# Mutations at the interface between a nanobody and YusV

The target was YusV from Bacillota, the putative ATP-binding protein of a siderophore transport system. Its binding site combined a largely helical surface with a short stretch of strand and several loops, presenting both nonpolar and charged side chains.

Target sequence: MINLESVTAGYGGNPVLRGLTLRFEKGGITGILGPNGCGKSTLLKVVSGLLKPTSGQVCLGGEPLLSYSPKELAKEVAVLPQSREIPAIPVEALVSHGRFPYLGFPRKLAPTDHSAVESAMERAGVLEHRHKLLSALSGGERQKVYLAMVLAQDTPIVLMDEPTTYLDINHQFELLRLVRELADSGKTVLVVMHDLAQALETCDRILLLDHGEAIAYGPAGEVADSRAIDRVFGVVSQRVEDLKGRGHYLFSEQA

Starting nanobody sequence: QVQLQESGGGLVQPGSSLRLSCAASGFDFYDDYMAWVRQAPGKGPEWVSSIFDFSDRTWYATSVKGRFSISRDNPSKTLYLQMNSLRPEDSAVYYCARIALGLLGPPKEYRGQGTQVTVSS

Predicted complex (target, then binder):
């Protein structure tokens, strides 16, 4: 359970999150939606300890975030960043970095760490690439390698910042299946998404942010039915059914 | 604040050996990925070798495996590359690299100024 109490945070004295109070439920996938600049990535940075709030408090399971050392926090929270750098590093070496929080000084990878790394690469479908450079992979494959690193870190909380951006639709579906598997294994997943339809189809809950404030938070269908998304984005949503009777959402501009 | 300073390059004949050193300064040398990357004129960067955590895991490019050995000395904050059986195609500027993945942030790669290795008869 992730609790924010009156959290204000931003950059250079310019608040982006403005007195945010939220209780994220344990487990499942929560999609974080909102217009550009509304605080989505800032919220992930605050929850992960990458950005200290100027006021308010964040707690993980009843313990203040500030009471965690960086190593202790990295055993609780893993972040899949929206990264555009492609370091000159083999796939297995990058995934092995996910075990960094568990290594003492001076420690090398234990057999359990090697097993975690191999299992993570297999689950993400990148084991066959273990000896390749990251630069030799497609963008979709690279994203799965970063996800493997997160799997190897094996934390109860996983944060993802726009994980499907710049992927073709096939790679998007593959990545989202892995995200669902994470949540089904009992992990708590928070994911920033820009694709409204994809978020409503993937996420169990939606947090809708606007101007650093929570406009709506709850089950995805309830947030959609409230029309809060329509109002914040200036769009019209409609629920439609596919050939198997499953519900989906279409978005169009206001008339 | 991260500084990486390579040394030990030079002009050698084919079949010779060289040992490159990289003096690191800054925090967290013990827990970071270190690598050697090389760049020949007119070519893109080529990864050579990586090391994690006291030589527990080392990785080598196929082109250098069996000839090169990466190591680190954590008390002196120094990374090494032992290069044996050097070939003309090993001629390049060799860079020491730190891959800073951080615990929670985006990855960053830091490189030093490089040291020139030239293998010619």
């Amino acid at each position: 359970m992730i609790n924010l109490e009156s959290v204000t945070a931003g950059y250079g004295g310019n608040p982006v999150l403005r007195g945010l109070t939220l209780r994220f439920e344990k487990g499942g996938i929560t999609g974080i939606l909102g217009p550009n600049g509304c605080g989505k990535s800032t919220l992930l940075k605050v929850v992960s300890g990458l950005l200290k709030p100027t006021s308010g408090q964040v707690c993980l399971g009843g313990e203040p975030l500030l009471s965690y050392s960086p190593k202790e926090l990295a055993k609780e929270v893993a972040v899949l960043p929206q990264s555009r750098e492609i370091p000159a590093i083999p796939v297995e070496a990058l995934v092995s970095h996910g075990r960094f929080p568990y290594l003492g000084f001076p420690r090398k990878l234990a057999p359990t760490d090697h097993s975690a790394v191999e299992s993570a690469m297999e689950r993400a479908g990148v084991l066959e690439h273990r000896h390749k450079l990251l630069s030799a992979l497609s963008g979709g494959e690279r994203q799965k390698v970063y996800l493997a690193m997160v799997l190897a870190q094996d934390t109860p909380i996983v944060l993802m910042d726009e994980p499907t951006t710049y992927l073709d639709i096939n790679h998007q579906f593959e990545l989202l299946r892995l995200v669902r598997e994470l949540a089904d294994s009992g992990k708590t997943v928070l994911v920033v998404m820009h694709d409204l339809a994809q978020a409503l189809e993937t996420c169990d809950r939606i947090l809708l942010l606007d101007h650093g404030e929570a406009i709506a938070y709850g089950p995805a269908g309830e947030v959609a039915d409230s029309r809060a998304i329509d109002r914040v984005f200036g769009v019209v949503s409609q629920r439609v059914e596919d050939l198997k009777g499953r519900g989906h959402y279409l978005f169009s501009e206001q008339a | 604040q991260v500084q990486l300073q390579e040394s030990g390059g030079g002009l050698v004949q084919p079949g010779s050996s060289l040992r490159l050193s990289c003096a690191a300064s800054g925090f967290d040398f013990y827990d970071d990925y270190m690598a050697w990357v090389r760049q020949a004129p007119g070519k893109g960067p080529e990864w050579v070798s990586s090391i994690f955590d006291f030589s527990d895991r080392t990785w080598y490019a196929t082109s250098v495996k069996g000839r090169f050995s990466i190591s680190r000395d954590n008390p002196s904050k120094t990374l090494y590359l032992q290069m044996n059986s050097l070939r003309p195609e090993d001629s390049a500027v060799y860079y020491c690299a730190r891959i800073a993945l951080g615990l929670l942030g985006p990855p960053k790669e830091y490189r030093g100024q490089g040291t020139q290795v030239t293998v010619s008869s």

All structures and outcomes reported here were predicted by a structural model and were not verified by measurement. Residues were numbered sequentially along each chain, without an antibody numbering scheme. Each variant was made from the current lead, initially the starting nanobody, and compared with it.

## Nonpolar contacts of the CDR loops

The first variant combined tyrosine 30 to leucine, phenylalanine 52 to histidine and leucine 103 to alanine, one mutation in each CDR, and it underperformed in silico. In the current lead, Tyr30 only grazed target Phe105, Phe52 rested against target Phe100 and Leu109, and Leu103 lay among target Pro70, Ala74, Phe100 and Pro101. The variant could not be placed reliably on the target. Lost nonpolar packing was a plausible cause, but no single mutation could be blamed.

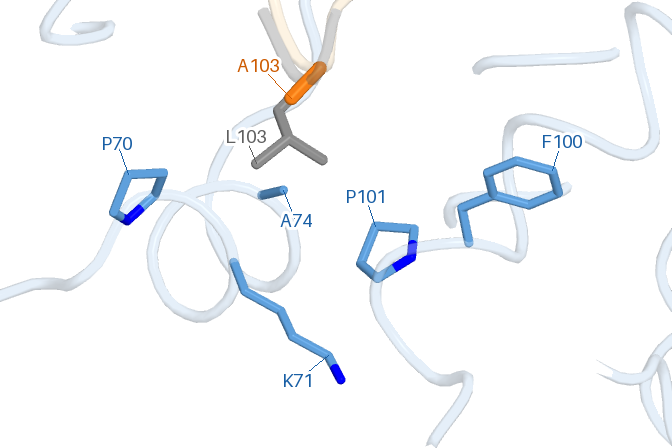
Leucine 103 to alanine near target Pro70, Ala74, Phe100 and Pro101, with the old side chain gray, the new one orange and target residues blue. Here and below, any dashes link polar atoms that lie close in one sampled model; the text follows the consensus of the predictions, so the two can differ.

Mutating leucine 104 to isoleucine in CDR3 left computed binding about the same. The isomer kept the contacts with target Leu50 and Leu73 and also reached Val79 on the strand. This small change of shape brought no evident benefit, and Leu104 stayed.

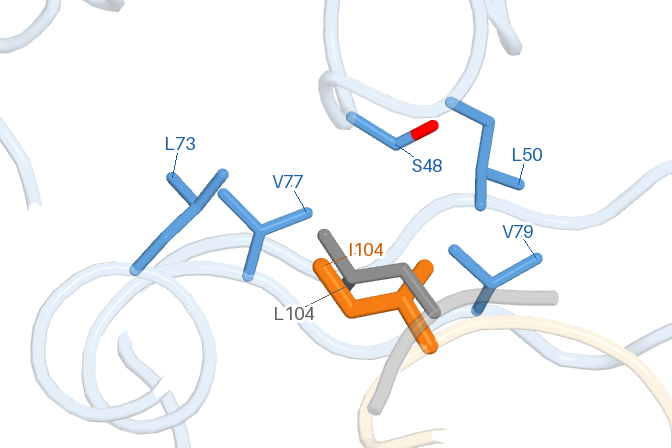
Leucine 104 to isoleucine near target Leu50, Leu73 and Val79.

In CDR2, phenylalanine 54 to leucine made little difference to predicted binding. Phe54 had touched target Pro106, whereas Leu54 met target Phe100, Leu103 and Arg107 and formed a backbone-to-backbone hydrogen bond with target Leu109. Binder Asp53 gained a backbone hydrogen bond and a salt bridge to target Lys108, while binder Phe52 exchanged target Phe100 for Ser96. The rearrangement gave no net advantage and was not kept.

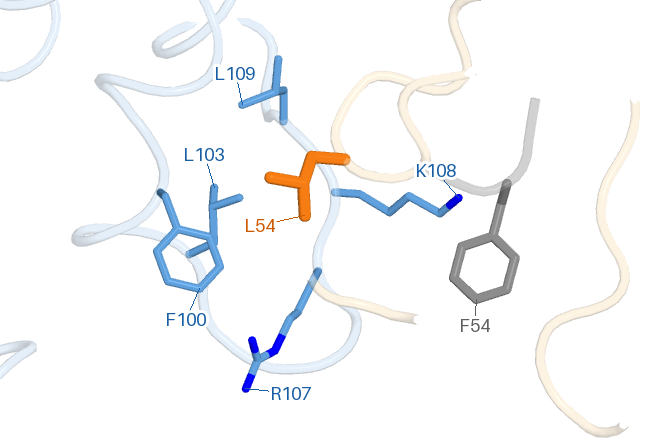
Phenylalanine 54 to leucine near target Phe100, Arg107 and Leu109, with the old binder laid onto the new pose.

The variant carrying tryptophan 59 to histidine, also in CDR2, matched the current lead in silico. The large indole had covered target Pro90 and Ala93, while the smaller histidine found no lasting partner. Binder Phe54 picked up target Ser96, and binder Phe52 lost target Phe100. The contacts did not explain why these losses were tolerated, and Trp59 remained.

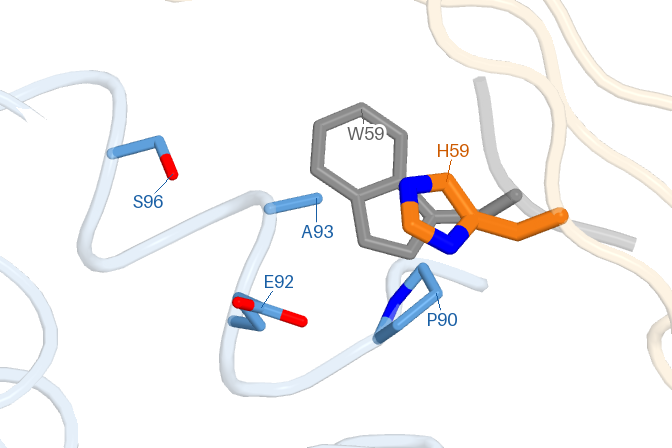
Tryptophan 59 to histidine near target Pro90 and Ala93.

When tyrosine 30 to leucine was paired with leucine 101 to lysine, computed binding went down. In CDR3, Leu101 had nestled against target Leu94 and His97, whereas Tyr30 made only its marginal contact with target Phe105. The variant yielded no dependable bound structure and was discarded. Placing a charge in a nonpolar contact may have been costly, although the position 30 mutation, shared with the first variant, could also have been responsible.

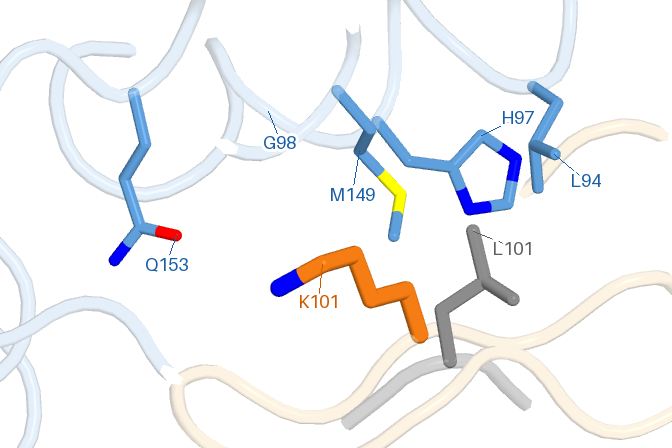
Leucine 101 to lysine near target Leu94, His97 and Met149.

## CDR2 and the target loop around Arg107

Phenylalanine 54 to isoleucine was predicted to boost binding, and this variant became the current lead. Position 54 left target Pro106 for Phe100 and Arg107, and its backbone hydrogen-bonded to that of target Leu109. Binder Asp53 added a backbone hydrogen bond to target Lys108. Leucine had produced much the same contacts without a gain, so these bonds alone did not account for the result. Isoleucine branches next to the backbone and may have better supported the conformation that paired with the target loop.

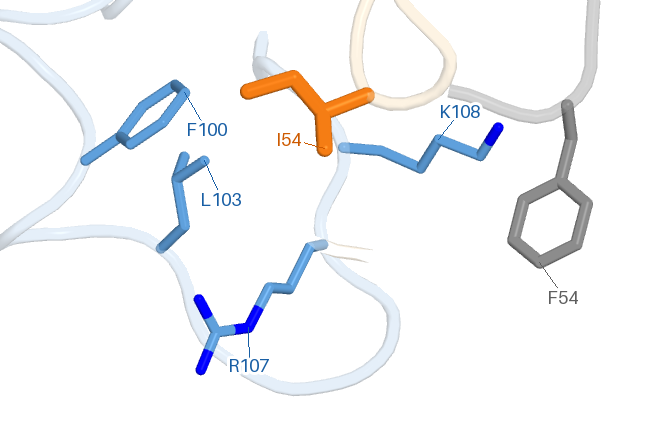
Phenylalanine 54 to isoleucine near target Phe100, Arg107 and Lys108, with the old binder laid onto the new pose.

## CDR3 and the neighboring CDR1

With glycine 105 to glutamate in CDR3, computed binding held steady. Glycine had made no persistent contact, while glutamate leaned on target Leu50, and binder Glu109 gained a hydrogen bond to the backbone of target Ala88. The new carboxylate formed no salt bridge, perhaps limiting its value. The current lead was unchanged.

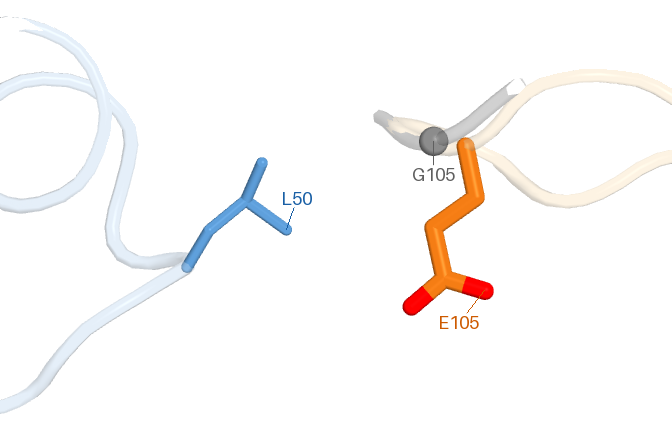
Glycine 105 to glutamate beside target Leu50.

Aspartate 31 to leucine together with leucine 103 to phenylalanine performed on a par with the current lead in silico. In CDR1, Leu31 gave up a salt bridge with target Arg107 but still touched that residue and reached target Phe100. Binder Asp28 took over the salt bridge, possibly compensating. In CDR3, Phe103 retained target Ala74 and Pro101 and traded Pro70 for Phe100. Neither mutation was carried forward.

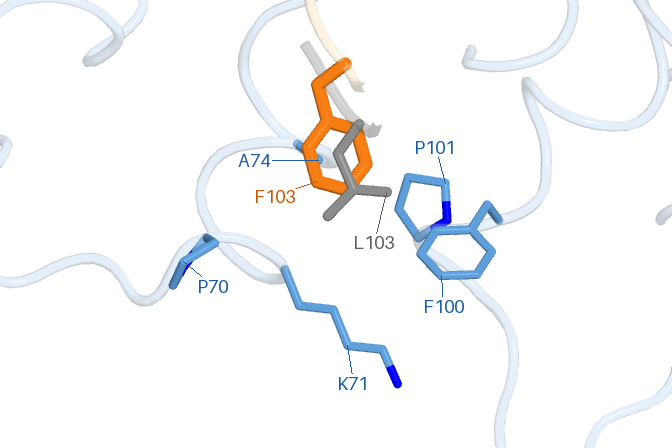
Leucine 103 to phenylalanine near target Pro70, Ala74, Phe100 and Pro101.

Leucine 101 to glutamate was predicted to diminish binding. Leucine had sat against target Ile89 and His97, whereas glutamate met target Phe100 and formed a salt bridge with target Arg107. Other CDR3 contacts shifted too, with binder Pro107 leaving target Pro87 and Tyr146 for Leu94. The new ion pair apparently did not repay the disturbed nonpolar packing. Leu101 was retained, both charged replacements having appeared in less favorable variants.

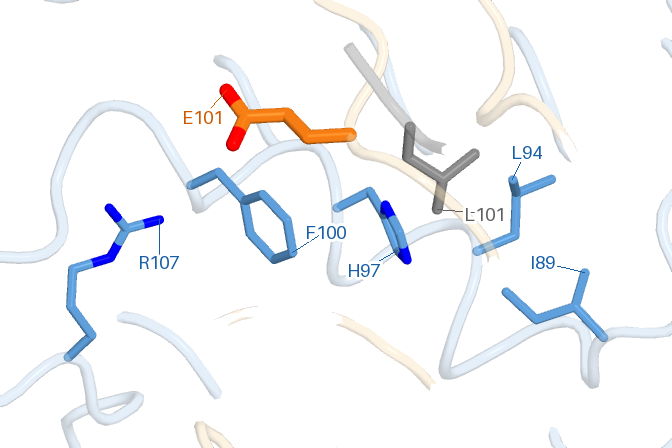
Leucine 101 to glutamate near target Ile89, His97, Phe100 and Arg107.

## The target helices and adjoining strand

Changing serine 55 to tryptophan in CDR2 had no clear effect on computed binding. Serine had touched only target Leu109. Tryptophan also spread across target Glu92, Ala93, Ser96 and His114, hydrogen-bonding to the histidine. The contacts did not reveal why this broader footprint brought no gain, and the variant was set aside.

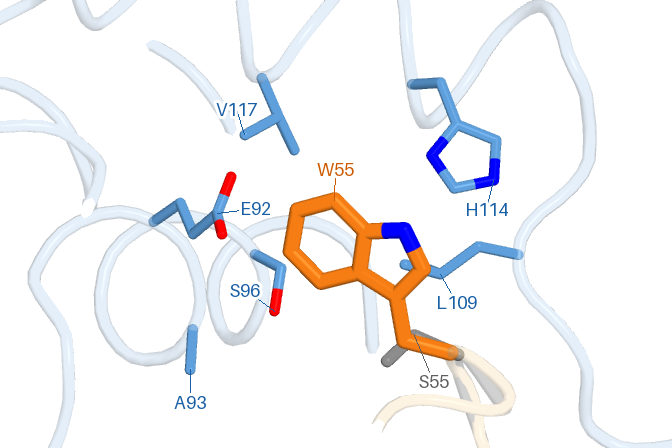
Serine 55 to tryptophan near target Glu92, Ser96, Leu109 and His114.

A variant combining arginine 57 to lysine, leucine 104 to phenylalanine and glycine 105 to glutamate outperformed the current lead in silico and replaced it. In CDR2, Arg57 had formed a salt bridge with target Glu92 but lay near the like-charged target Arg130; Lys57 simply rested against Glu92. Phe104 kept target Leu50, lost Leu73 and added Ser48, Ala74, Val77 and Val79, while Glu105 also met target Leu50. Binder Leu103 moved from target Pro70 and Ala74 to His97 and Gln153, and binder Pro106 reached target Pro81.

Fuller packing by the aromatic ring and reduced charge repulsion were both plausible contributors. Glu105 had been neutral alone, but the share of each mutation in this combination was unresolved.

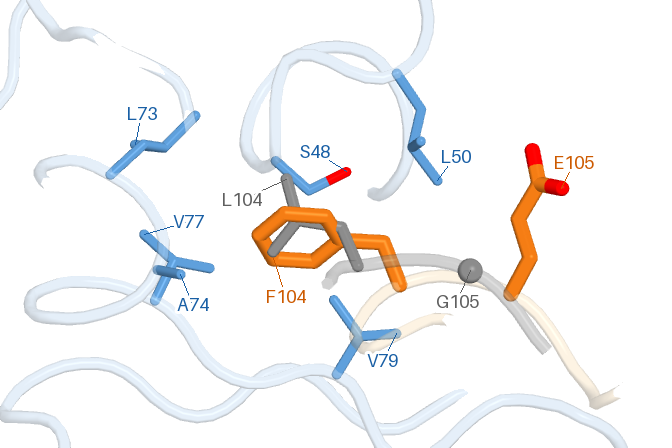
Leucine 104 to phenylalanine and glycine 105 to glutamate near target Leu50, Ala74, Val77 and Val79.

Computed binding went down with leucine 103 to threonine. Binder Leu103 had spanned target His97, Pro101 and Gln153, but the shorter, more polar threonine only brushed His97. Target Phe100 also gained contact with binder Phe52 and lost it with binder Asp31. Leucine was kept. Together with the earlier alanine and phenylalanine variants, the result suggested that this position needed nonpolar bulk.

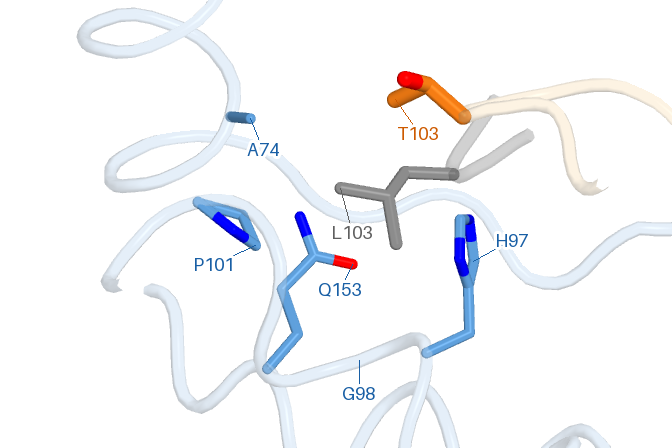
Leucine 103 to threonine near target His97, Pro101 and Gln153.

Computed binding went up with serine 55 to valine, which joined the current lead. Both residues contacted target Leu109, and binder Asp53 lost a salt bridge with target Lys108, so the contacts offered no direct explanation. A compact nonpolar side chain may have suited Leu109 better than either polar serine or bulky tryptophan.

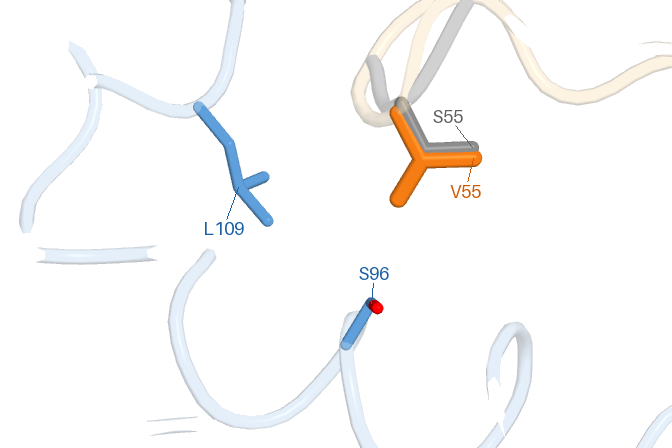
Serine 55 to valine near target Ser96 and Leu109.

Tyrosine 33 to isoleucine, combined with phenylalanine 104 to asparagine, was predicted to leave binding essentially unchanged. In CDR1, Ile33 kept target Ile89 but lost Pro90, Ala93 and Ala88, including a hydrogen bond to the Ala88 backbone. Asn104 replaced much of the ring's packing with hydrogen bonds to target Gln153 and the backbone of target Val77 and Val79. Binder Tyr30 engaged target Arg107, while binder Leu103 lost target His97 and Gln153. New polar contacts may have offset lost packing, and neither mutation was adopted.

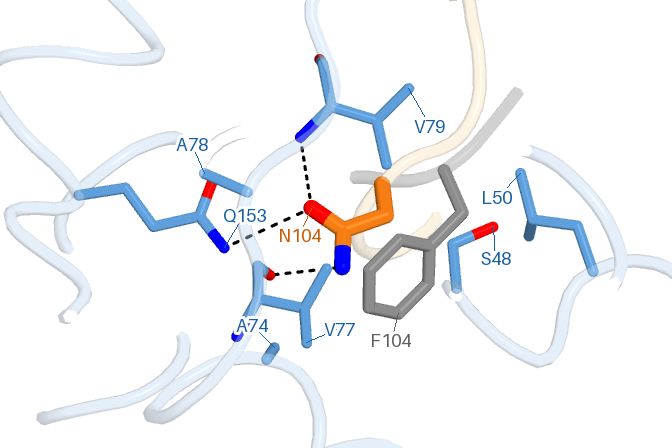
Phenylalanine 104 to asparagine near target Val77, Val79 and Gln153.

The pairing of phenylalanine 52 to tyrosine with glycine 102 to serine outperformed the current lead in silico, and both were kept. Tyr52 preserved the contact with target Ala93 and added a hydrogen bond to target His97. Ser102, like glycine, only skimmed target His97 and Met149. Binder Asp31 lost target Phe100 and its salt bridge with Arg107, and binder Tyr33 lost packing against target Ala88. The tyrosine hydroxyl offered the most visible explanation, although its effect was not separated from that of serine.

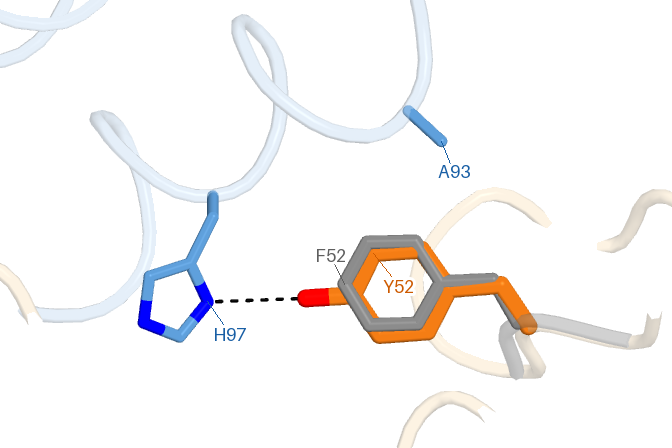
Phenylalanine 52 to tyrosine near target Ala93 and His97.

## The assembled interface

This last variant was the best overall and far outperformed the starting nanobody in silico. It carried Tyr52, Ile54, Val55 and Lys57 in CDR2, and Ser102, Phe104 and Glu105 in CDR3.

Final nanobody sequence: QVQLQESGGGLVQPGSSLRLSCAASGFDFYDDYMAWVRQAPGKGPEWVSSIYDIVDKTWYATSVKGRFSISRDNPSKTLYLQMNSLRPEDSAVYYCARIALSLFEPPKEYRGQGTQVTVSS

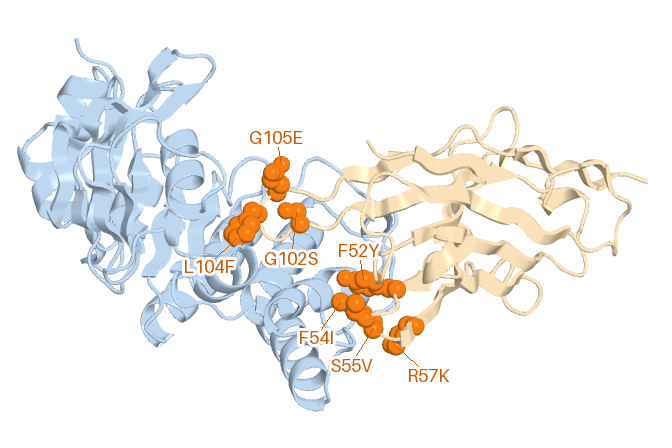
The final complex, with the target pale blue, the binder pale orange and side chains that differ from the start shown as orange spheres.

The predictions favored compact, beta-branched nonpolar side chains at binder positions 54 and 55, against the target loop from Arg107 to Leu109. These were the only gains traced to single mutations. Combined mutations supported a hydrogen-bonding aromatic residue at 52 facing target His97, lysine at 57, which formed a salt bridge with target Glu92 in the final model, and phenylalanine at 104 between target Leu50 and the strand. Asparagine at 104 was also tolerated in one combination.

Binder Tyr33, Trp59 and framework Trp47 covered the target surface around Ala88 to Ala93, although smaller residues were tolerated at 33 and 59. In CDR3, the predictions favored sizeable nonpolar side chains at 101 and 103, both against target His97. They argued against a charge at 101, a short side chain at 103, and counting on extra contacts alone to improve a design.